Minibinder variants against a Bacillaceae FeS cluster biogenesis domain-containing protein

The target was an FeS cluster biogenesis domain-containing protein from Bacillaceae.

Target sequence: MEIHFTEQAKNEMLKHFESSTSYMCFYYELGGCCTPLDGVIRLKTMSSIPDSHLKISTNGIPVYTDSANLRFLEENLTIDHQPNGFVVKSKNQIYGYSLRLEKE

Starting binder: GSFRERMIRMARRFVREDLPARGVPEEKRQDLLFMLDDVEESEFSDKGVMRSINNVMPELPGFREFMRNFLQ

Structure prediction before any mutation:
Amino acid sequence: MEIHFTEQAKNEMLKHFESSTSYMCFYYELGGCCTPLDGVIRLKTMSSIPDSHLKISTNGIPVYTDSANLRFLEENLTIDHQPNGFVVKSKNQIYGYSLRLEKE
Amino acid sequence: GSFRERMIRMARRFVREDLPARGVPEEKRQDLLFMLDDVEESEFSDKGVMRSINNVMPELPGFREFMRNFLQ
């Protein structure tokens, strides 16, 4: 999996990070309400890298995950930012819209 | 029109006409309309449009009923 951050997304993430003490984590949570295919993207910032998390390949900003559900996502994702929040998409679909960075 | 055009049109109607009665705030409804504009301008296939709507809207009140009625 590779994640590409647009310049808008990079700029917004820098506002949320205190220099060396914040880490970006990316999750796909299954079992929402209705079907096993209805997952939810979660974007989180953490003060340390949680156990069993691995680095995702990106264009600069380090991103971590415990990866179990990422197998259901497309290989190449883009994270963009708009005034109403983050957008996670591929060339084929939107996975998340108006997302916030959740602090842990 | 096409399947994707009809799905986008019906999703807009759901957002504009059904969600207010279900208590969804104006700010959230505007975000959903922006998403549908992005989807309409995209090169996504019919399946990609349907998946985008399902990814973003499934926790909205009445969405499951909307999808059931559309897919008949």
């Amino acid at each position: 999996m590779e994640i590409h951050f647009t310049e808008q997304a990079k700029n917004e993430m820098l506002k949320h990070f205190e220099s060396s003490t914040s880490y970006m984590c990316f999750y796909y949570e299954l079992g929402g309400c209705c079907t096993p295919l209805d997952g939810v993207i979660r974007l989180k910032t953490m003060s340390s890298i949680p156990d069993s998390h691995l680095k995702i390949s990106t264009n600069g900003i380090p991103v971590y995950t415990d990866s179990a559900n990422l197998r259901f996502l497309e290989e190449n994702l883009t994270i963009d930012h708009q005034p109403n929040g983050f957008v996670v998409k591929s060339k084929n679909q939107i996975y998340g819209y108006s997302l916030r960075l959740e602090k842990e | 029109g096409s399947f994707r055009e009809r799905m986008i049109r019906m999703a807009r109607r759901f957002v504009r006409e059904d969600l207010p009665a279900r208590g969804v705030p104006e700010e959230k409804r505007q975000d959903l309309l922006f998403m549908l504009d992005d989807v309409e301008e995209s090169e996504f296939s019919d399946k990609g449009v349907m998946r985008s709507i399902n990814n973003v809207m499934p926790e909205l009140p009445g969405f499951r009923e909307f999808m059931r009625n559309f897919l008949q």

All structures and effects on binding were computed rather than measured.

The first variant carried E59Q and was predicted to bind more strongly than the starting design. This binder loop position only grazed target V40, whether as glutamate or glutamine, so the contacts did not explain the gain. Removing a negative charge while keeping nearly the same shape may have helped. Q59 was carried forward.

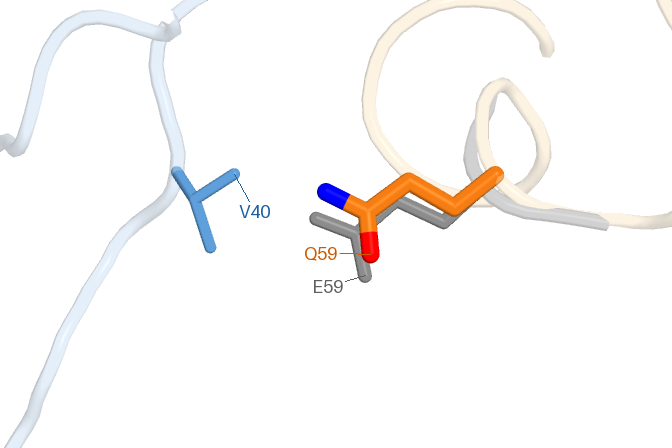
E59Q beside target V40, with the old side chain in gray, the new one in orange and the target in blue. These views use one predicted model apiece and draw its polar contacts as dashes; some don't hold up in repeat predictions, and the text doesn't count them.

With V39Q/V56W, the binder was expected to bind far worse than the best design so far. Binder V39 in helix 2 had brushed target I94, and V56 in helix 3 had rested against target Y97. The variant had no reliable modelled placement on the target. Tryptophan may have been too bulky for the valine's space, but neither mutation could be blamed separately.

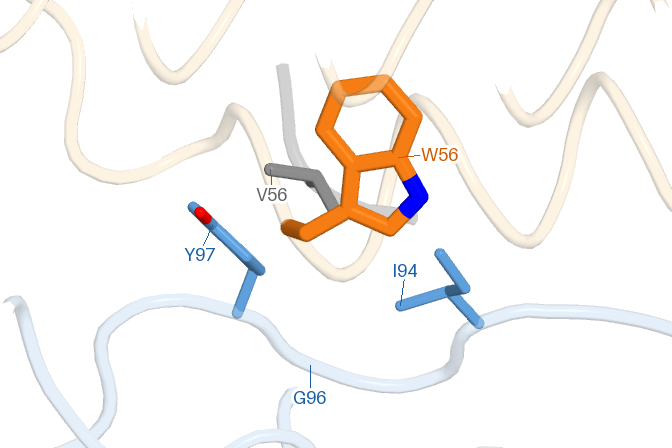
V56W with target I94, G96 and Y97.

The G48T/S52Q pair sharply reduced predicted affinity and left the binding arrangement uncertain. In binder helix 3, G48 had lightly touched target N92 and Q93, while S52 had sat against target I94 and hydrogen bonded to its backbone. Both mutations enlarged small residues facing the target, which could have held the helix away from that strand.

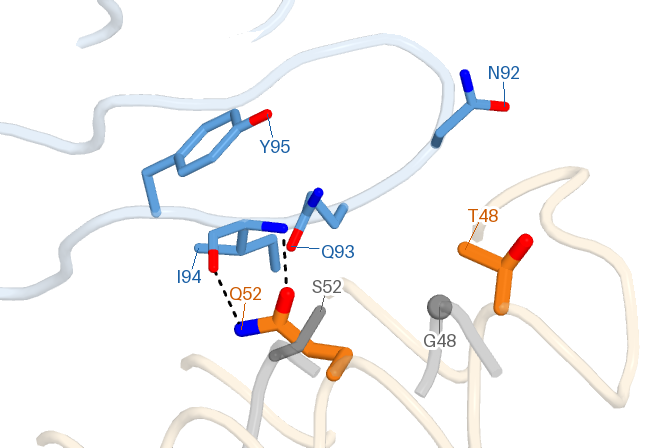
S52Q and G48T with target N92, Q93, I94 and Y95.

Next came R16N/F44Y, predicted to bind about as strongly as the best design so far. Position 16 in binder helix 1 made no lasting target contact in either form. At loop position 44, tyrosine lay against target K91, N92, Q93 and I94 just as phenylalanine had, suggesting that the shared ring did the work. Neither mutation was kept.

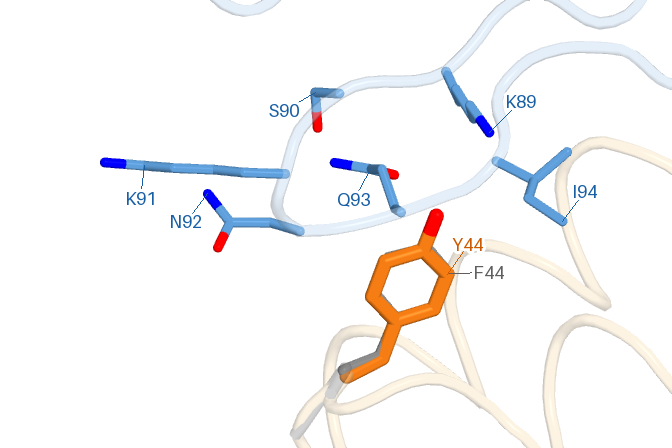
F44Y beside the target stretch from K89 to I94.

When F44S/S52Y was introduced, modelled binding became far worse, and no dependable complex emerged. The pair removed the binder ring that had covered target K91 through I94 and put a large ring where serine had bonded to the I94 backbone. Lost packing, crowding or both could have been responsible.

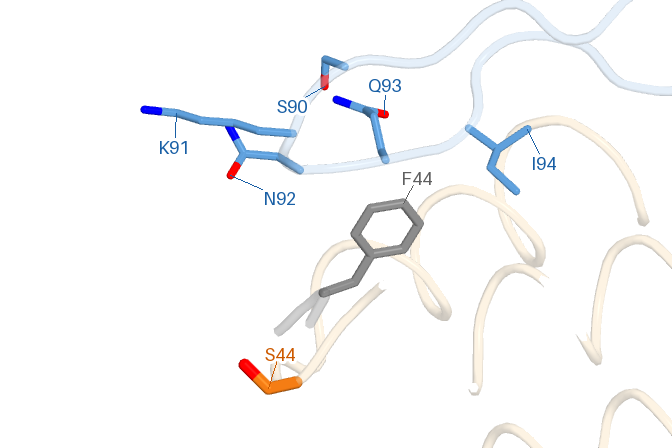
F44S laid onto the earlier design's pose, with target S90 through I94.

The F34N/S52W mutations greatly lowered predicted affinity. Binder F34 in helix 2 had leaned on target Y97, but the variant could not be placed well enough to read its new contacts. Every enlargement of binder S52 had now coincided with a large loss. That suggested little room beside target I94, although each had come with a second mutation.

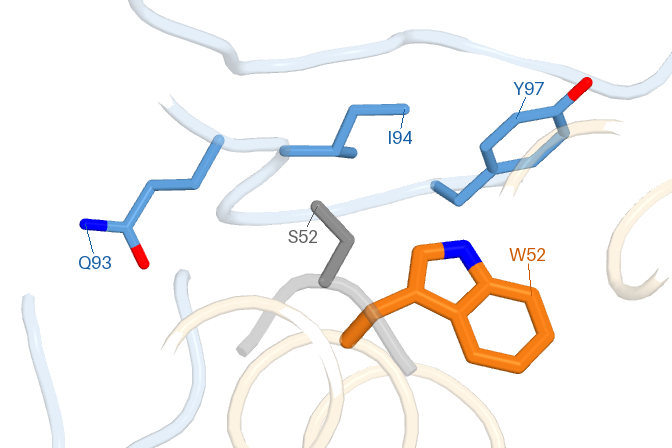
S52W with target Q93, I94 and Y97.

The N54S variant was computed to bind about as well as the best design so far and was not retained. Neither asparagine nor serine at this helix 3 position held a steady contact with the target, so there was apparently little to lose by shortening the side chain.

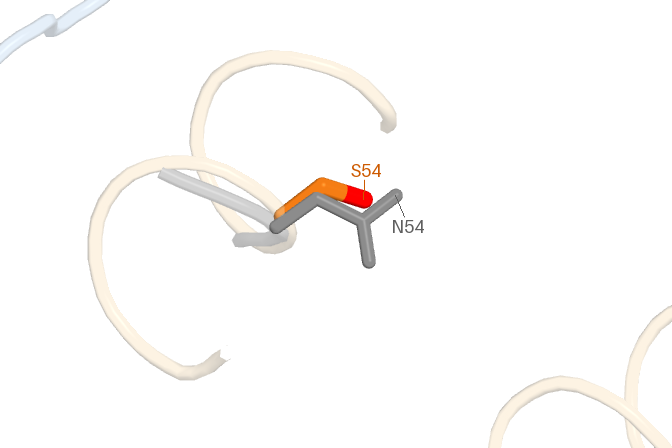
N54S, with no target residue close enough to be drawn.

With F34D, the binder was expected to bind about equally well. Aspartate still lay against target Y97 despite being smaller and charged, which suggested that binder position 34 did not need an aromatic ring. It also made S52W the likelier culprit in the earlier F34N/S52W pair. F34 stayed in place.

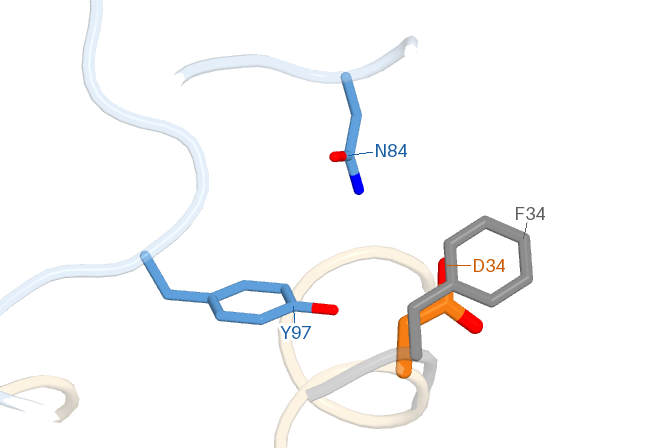
F34D with target N84 and Y97.

The F34M/M35F swap in helix 2 enhanced predicted affinity, and both mutations were carried forward. The original residues had each contacted target Y97. Afterward, binder M34 reached target N84 as well as Y97, while binder F35 spanned target I94 and Y97. A flat, nonpolar ring plausibly suited the surface formed by an isoleucine and a tyrosine, though this variant alone could not divide the credit.

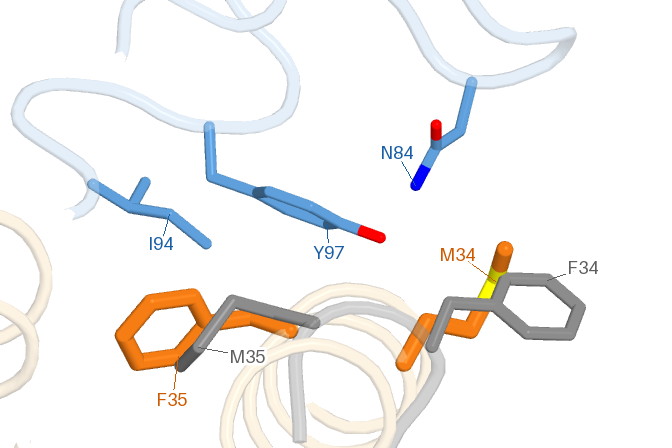
F34M and M35F with target N84, I94 and Y97.

The reversion M34F was evaluated next and was predicted to bind about as strongly as the best design so far. The restored phenylalanine gave up the contact with target N84, stayed against target Y97 and made a backbone hydrogen bond to it. Because the earlier gain survived, F35 was its likely source. M34 was retained.

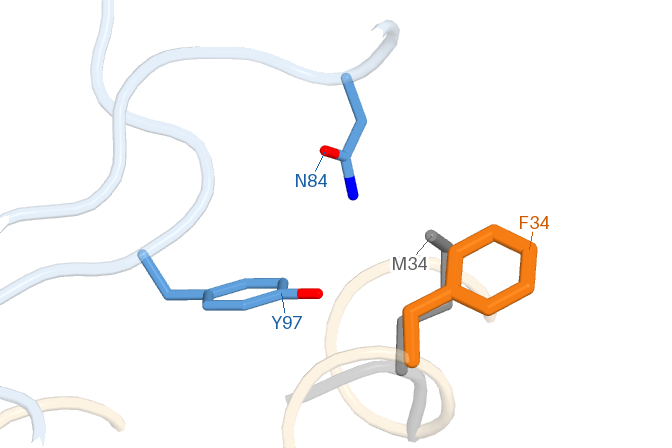
M34F with target N84 and Y97.

Once F35W was made, the binder was expected to bind far worse, and its position on the target became uncertain. Phenylalanine had fitted against target I94 and Y97. Tryptophan is also aromatic, but its fused rings take more room, so this site probably selected for size and shape as well as hydrophobicity.

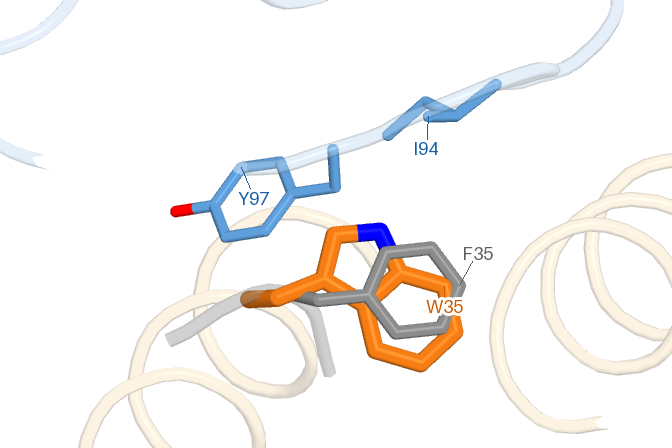
F35W with target I94 and Y97.

The M34N mutation was roughly neutral for predicted affinity and was not kept. Methionine had rested on target N84 and Y97, whereas the shorter, polar asparagine only skimmed them. Loosening these contacts at no clear cost again suggested that binder position 34 contributed little through its side chain.

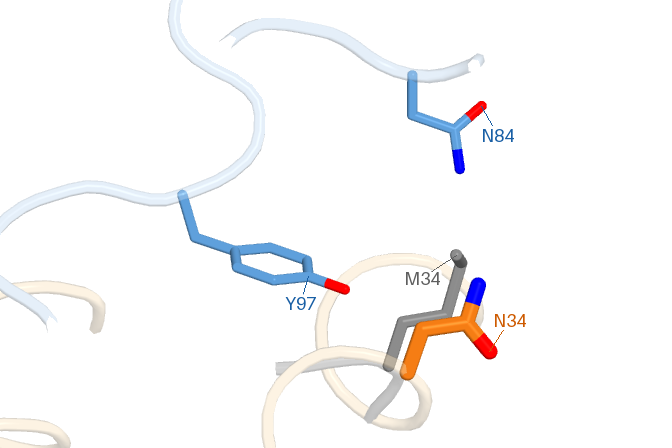
M34N with target N84 and Y97.

The R51G variant was modelled as binding about as strongly as the best design so far. In binder helix 3, arginine had lain against target Q93, which glycine hardly reached. That contact therefore seemed dispensable, although R51 remained in the design.

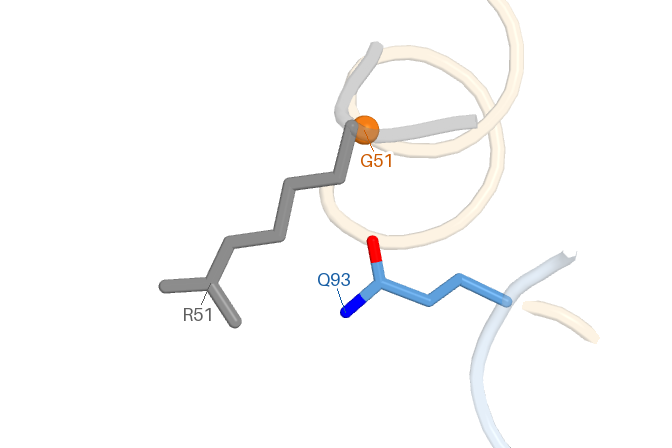
R51G beside target Q93.

With P58N, the binder was predicted to bind better, and the mutation was carried forward. Proline at the end of helix 3 had only grazed target D38, a loop residue. Asparagine settled against it, and neighboring binder Q59 now packed against target V40. Replacing the rigid proline may have let this part of the binder sit closer to the target.

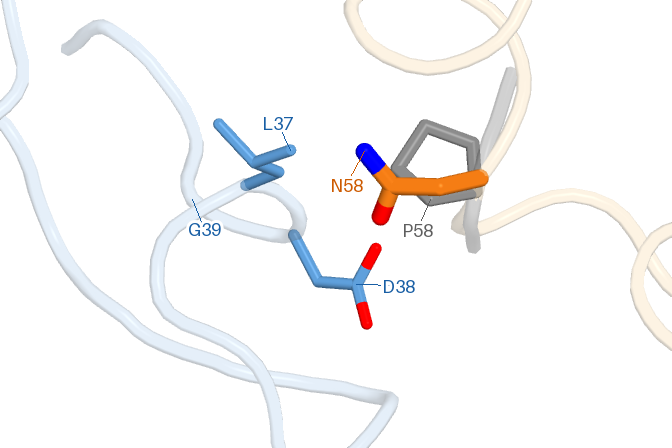
P58N with target L37, D38 and G39.

The N58Q mutation left predicted affinity about unchanged. Glutamine, longer by one carbon, kept the contact with target D38 and added a hydrogen bond to the backbone of target G39. Polar groups must give up bonds to water to pair with each other, which may explain why the addition brought no clear benefit. N58 stayed.

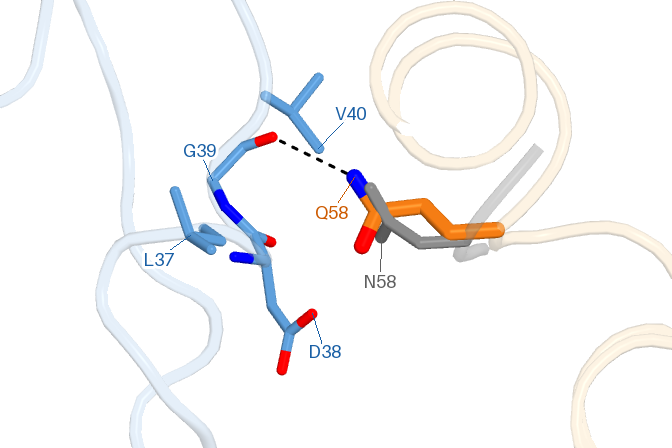
N58Q with target L37, D38, G39 and V40.

The next variant, V56E, was computed to bind more weakly than the best design so far. Valine had nestled against target G96 and Y97. Glutamate kept the Y97 contact and hydrogen bonded to its backbone, but lost G96. Elsewhere, binder M34 gained contact with target N84 and a backbone hydrogen bond to Y97, and binder D38 bonded to target Q82. However, binder N58 and Q59 lost their packing against target D38 and V40. A longer, charged residue in a snug nonpolar spot probably shifted the interface at a cost the new bonds could not repay.

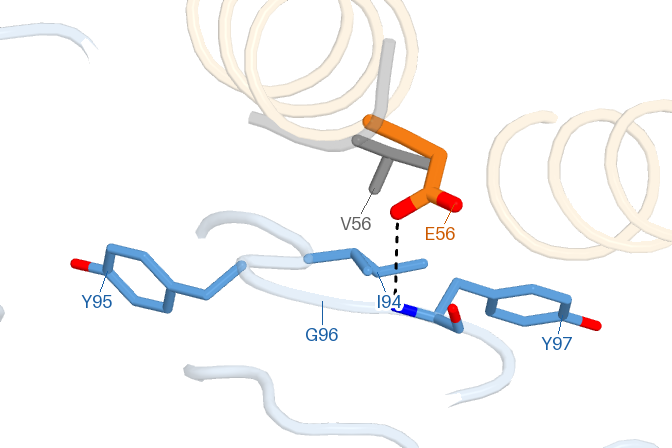
V56E with target I94, Y95, G96 and Y97.

When D38Q/N58K was made, the binder was expected to bind about equally well. In helix 2, binder Q38 preserved the aspartate's packing and hydrogen bond with target Y97 and added a bond to target Q82. Binder K58 stayed against target D38 and bonded to the backbones of target L37 and G39. Binder D31 also gained a hydrogen bond to target S98, while binder M34 came away from Y97. The extra polar contacts gave no clear net gain, and the pair was not kept.

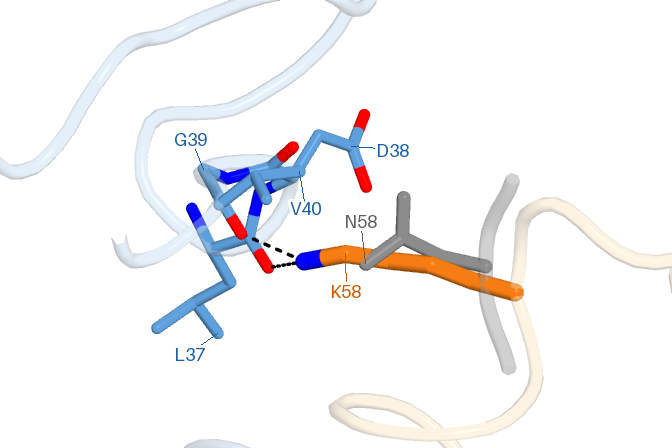
N58K with target L37, D38, G39 and V40.

The F44Y mutation, this time alone, was about neutral for predicted affinity. Either ring in the binder loop covered target K91, N92, Q93 and I94, so the added hydroxyl again seemed tolerated without being useful. F44 was retained.

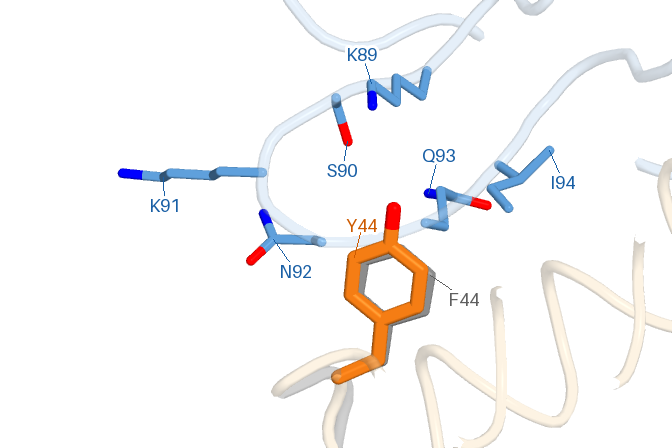
F44Y with target K89 through I94.

The S52A variant was predicted to bind more weakly than the best design so far. Alanine still touched target I94 but lacked the hydroxyl that had bonded to its backbone, and binder N58 also lost its packing against target D38. Since alanine was unlikely to cause crowding, the serine's hydrogen bond probably helped hold helix 3 in position.

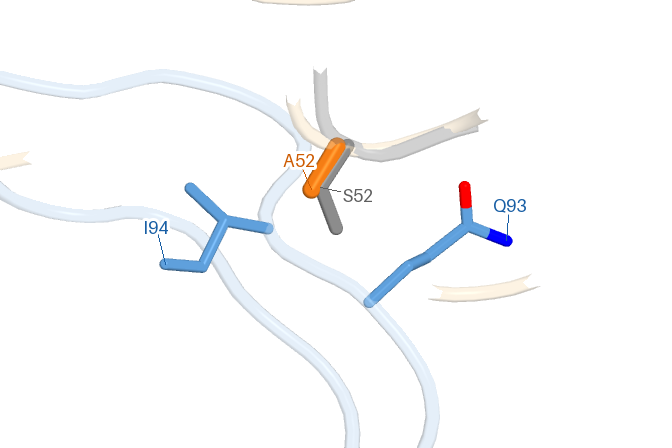
S52A with target Q93 and I94.

The best design overall carried F34M/M35F/P58N/E59Q. It was predicted to bind far better than the start, with a confidently modelled interface.

Final sequence: GSFRERMIRMARRFVREDLPARGVPEEKRQDLLMFLDDVEESEFSDKGVMRSINNVMNQLPGFREFMRNFLQ

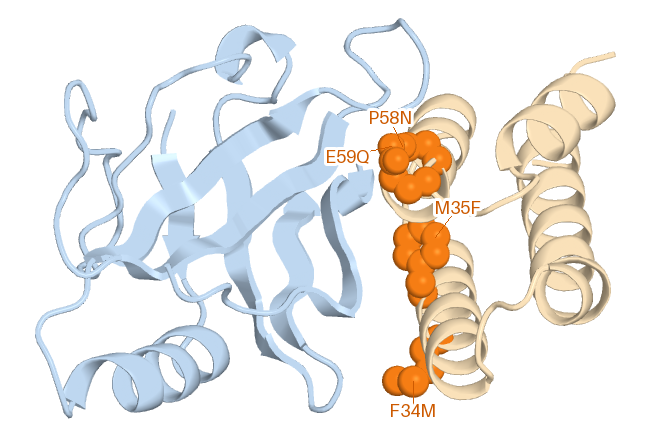
The whole final complex, with the target in pale blue, the binder in pale orange and the side chains that differ from the start as orange spheres.

Taken together, the predictions favored a close fit along the target strand from Q93 to Y97. At binder position 35 they preferred phenylalanine, spanning target I94 and Y97, to methionine or tryptophan. At 52 they favored serine, which is small and could bond to the target I94 backbone, and at 56 a compact, nonpolar valine against target G96 and Y97. Either phenylalanine or tyrosine served at 44 to cover target K91 through I94.

Toward the target's D38 and V40, the predictions favored asparagine over proline at binder position 58, with glutamine doing about as well, and glutamine over glutamate at 59. The final model also had hydrogen bonds from binder D31 to target N84, binder D38 to target Y97, and binder N55 to target Q93 and the I94 backbone, though no variant isolated their importance. Binder positions 34, 51 and 54 tolerated the single mutations tried, but N54 was tested before it showed the bonds to target L37 and D38 seen in the final model.

The predictions argued against tryptophan at binder position 35, glutamate at 56 and removal of the hydroxyl at 52. Bulky residues at 52 and 56 also looked risky, on the less direct evidence of paired mutations. Extra hydrogen bonds alone did not reliably improve predicted binding, which seemed to depend more on side chains that fitted the available space.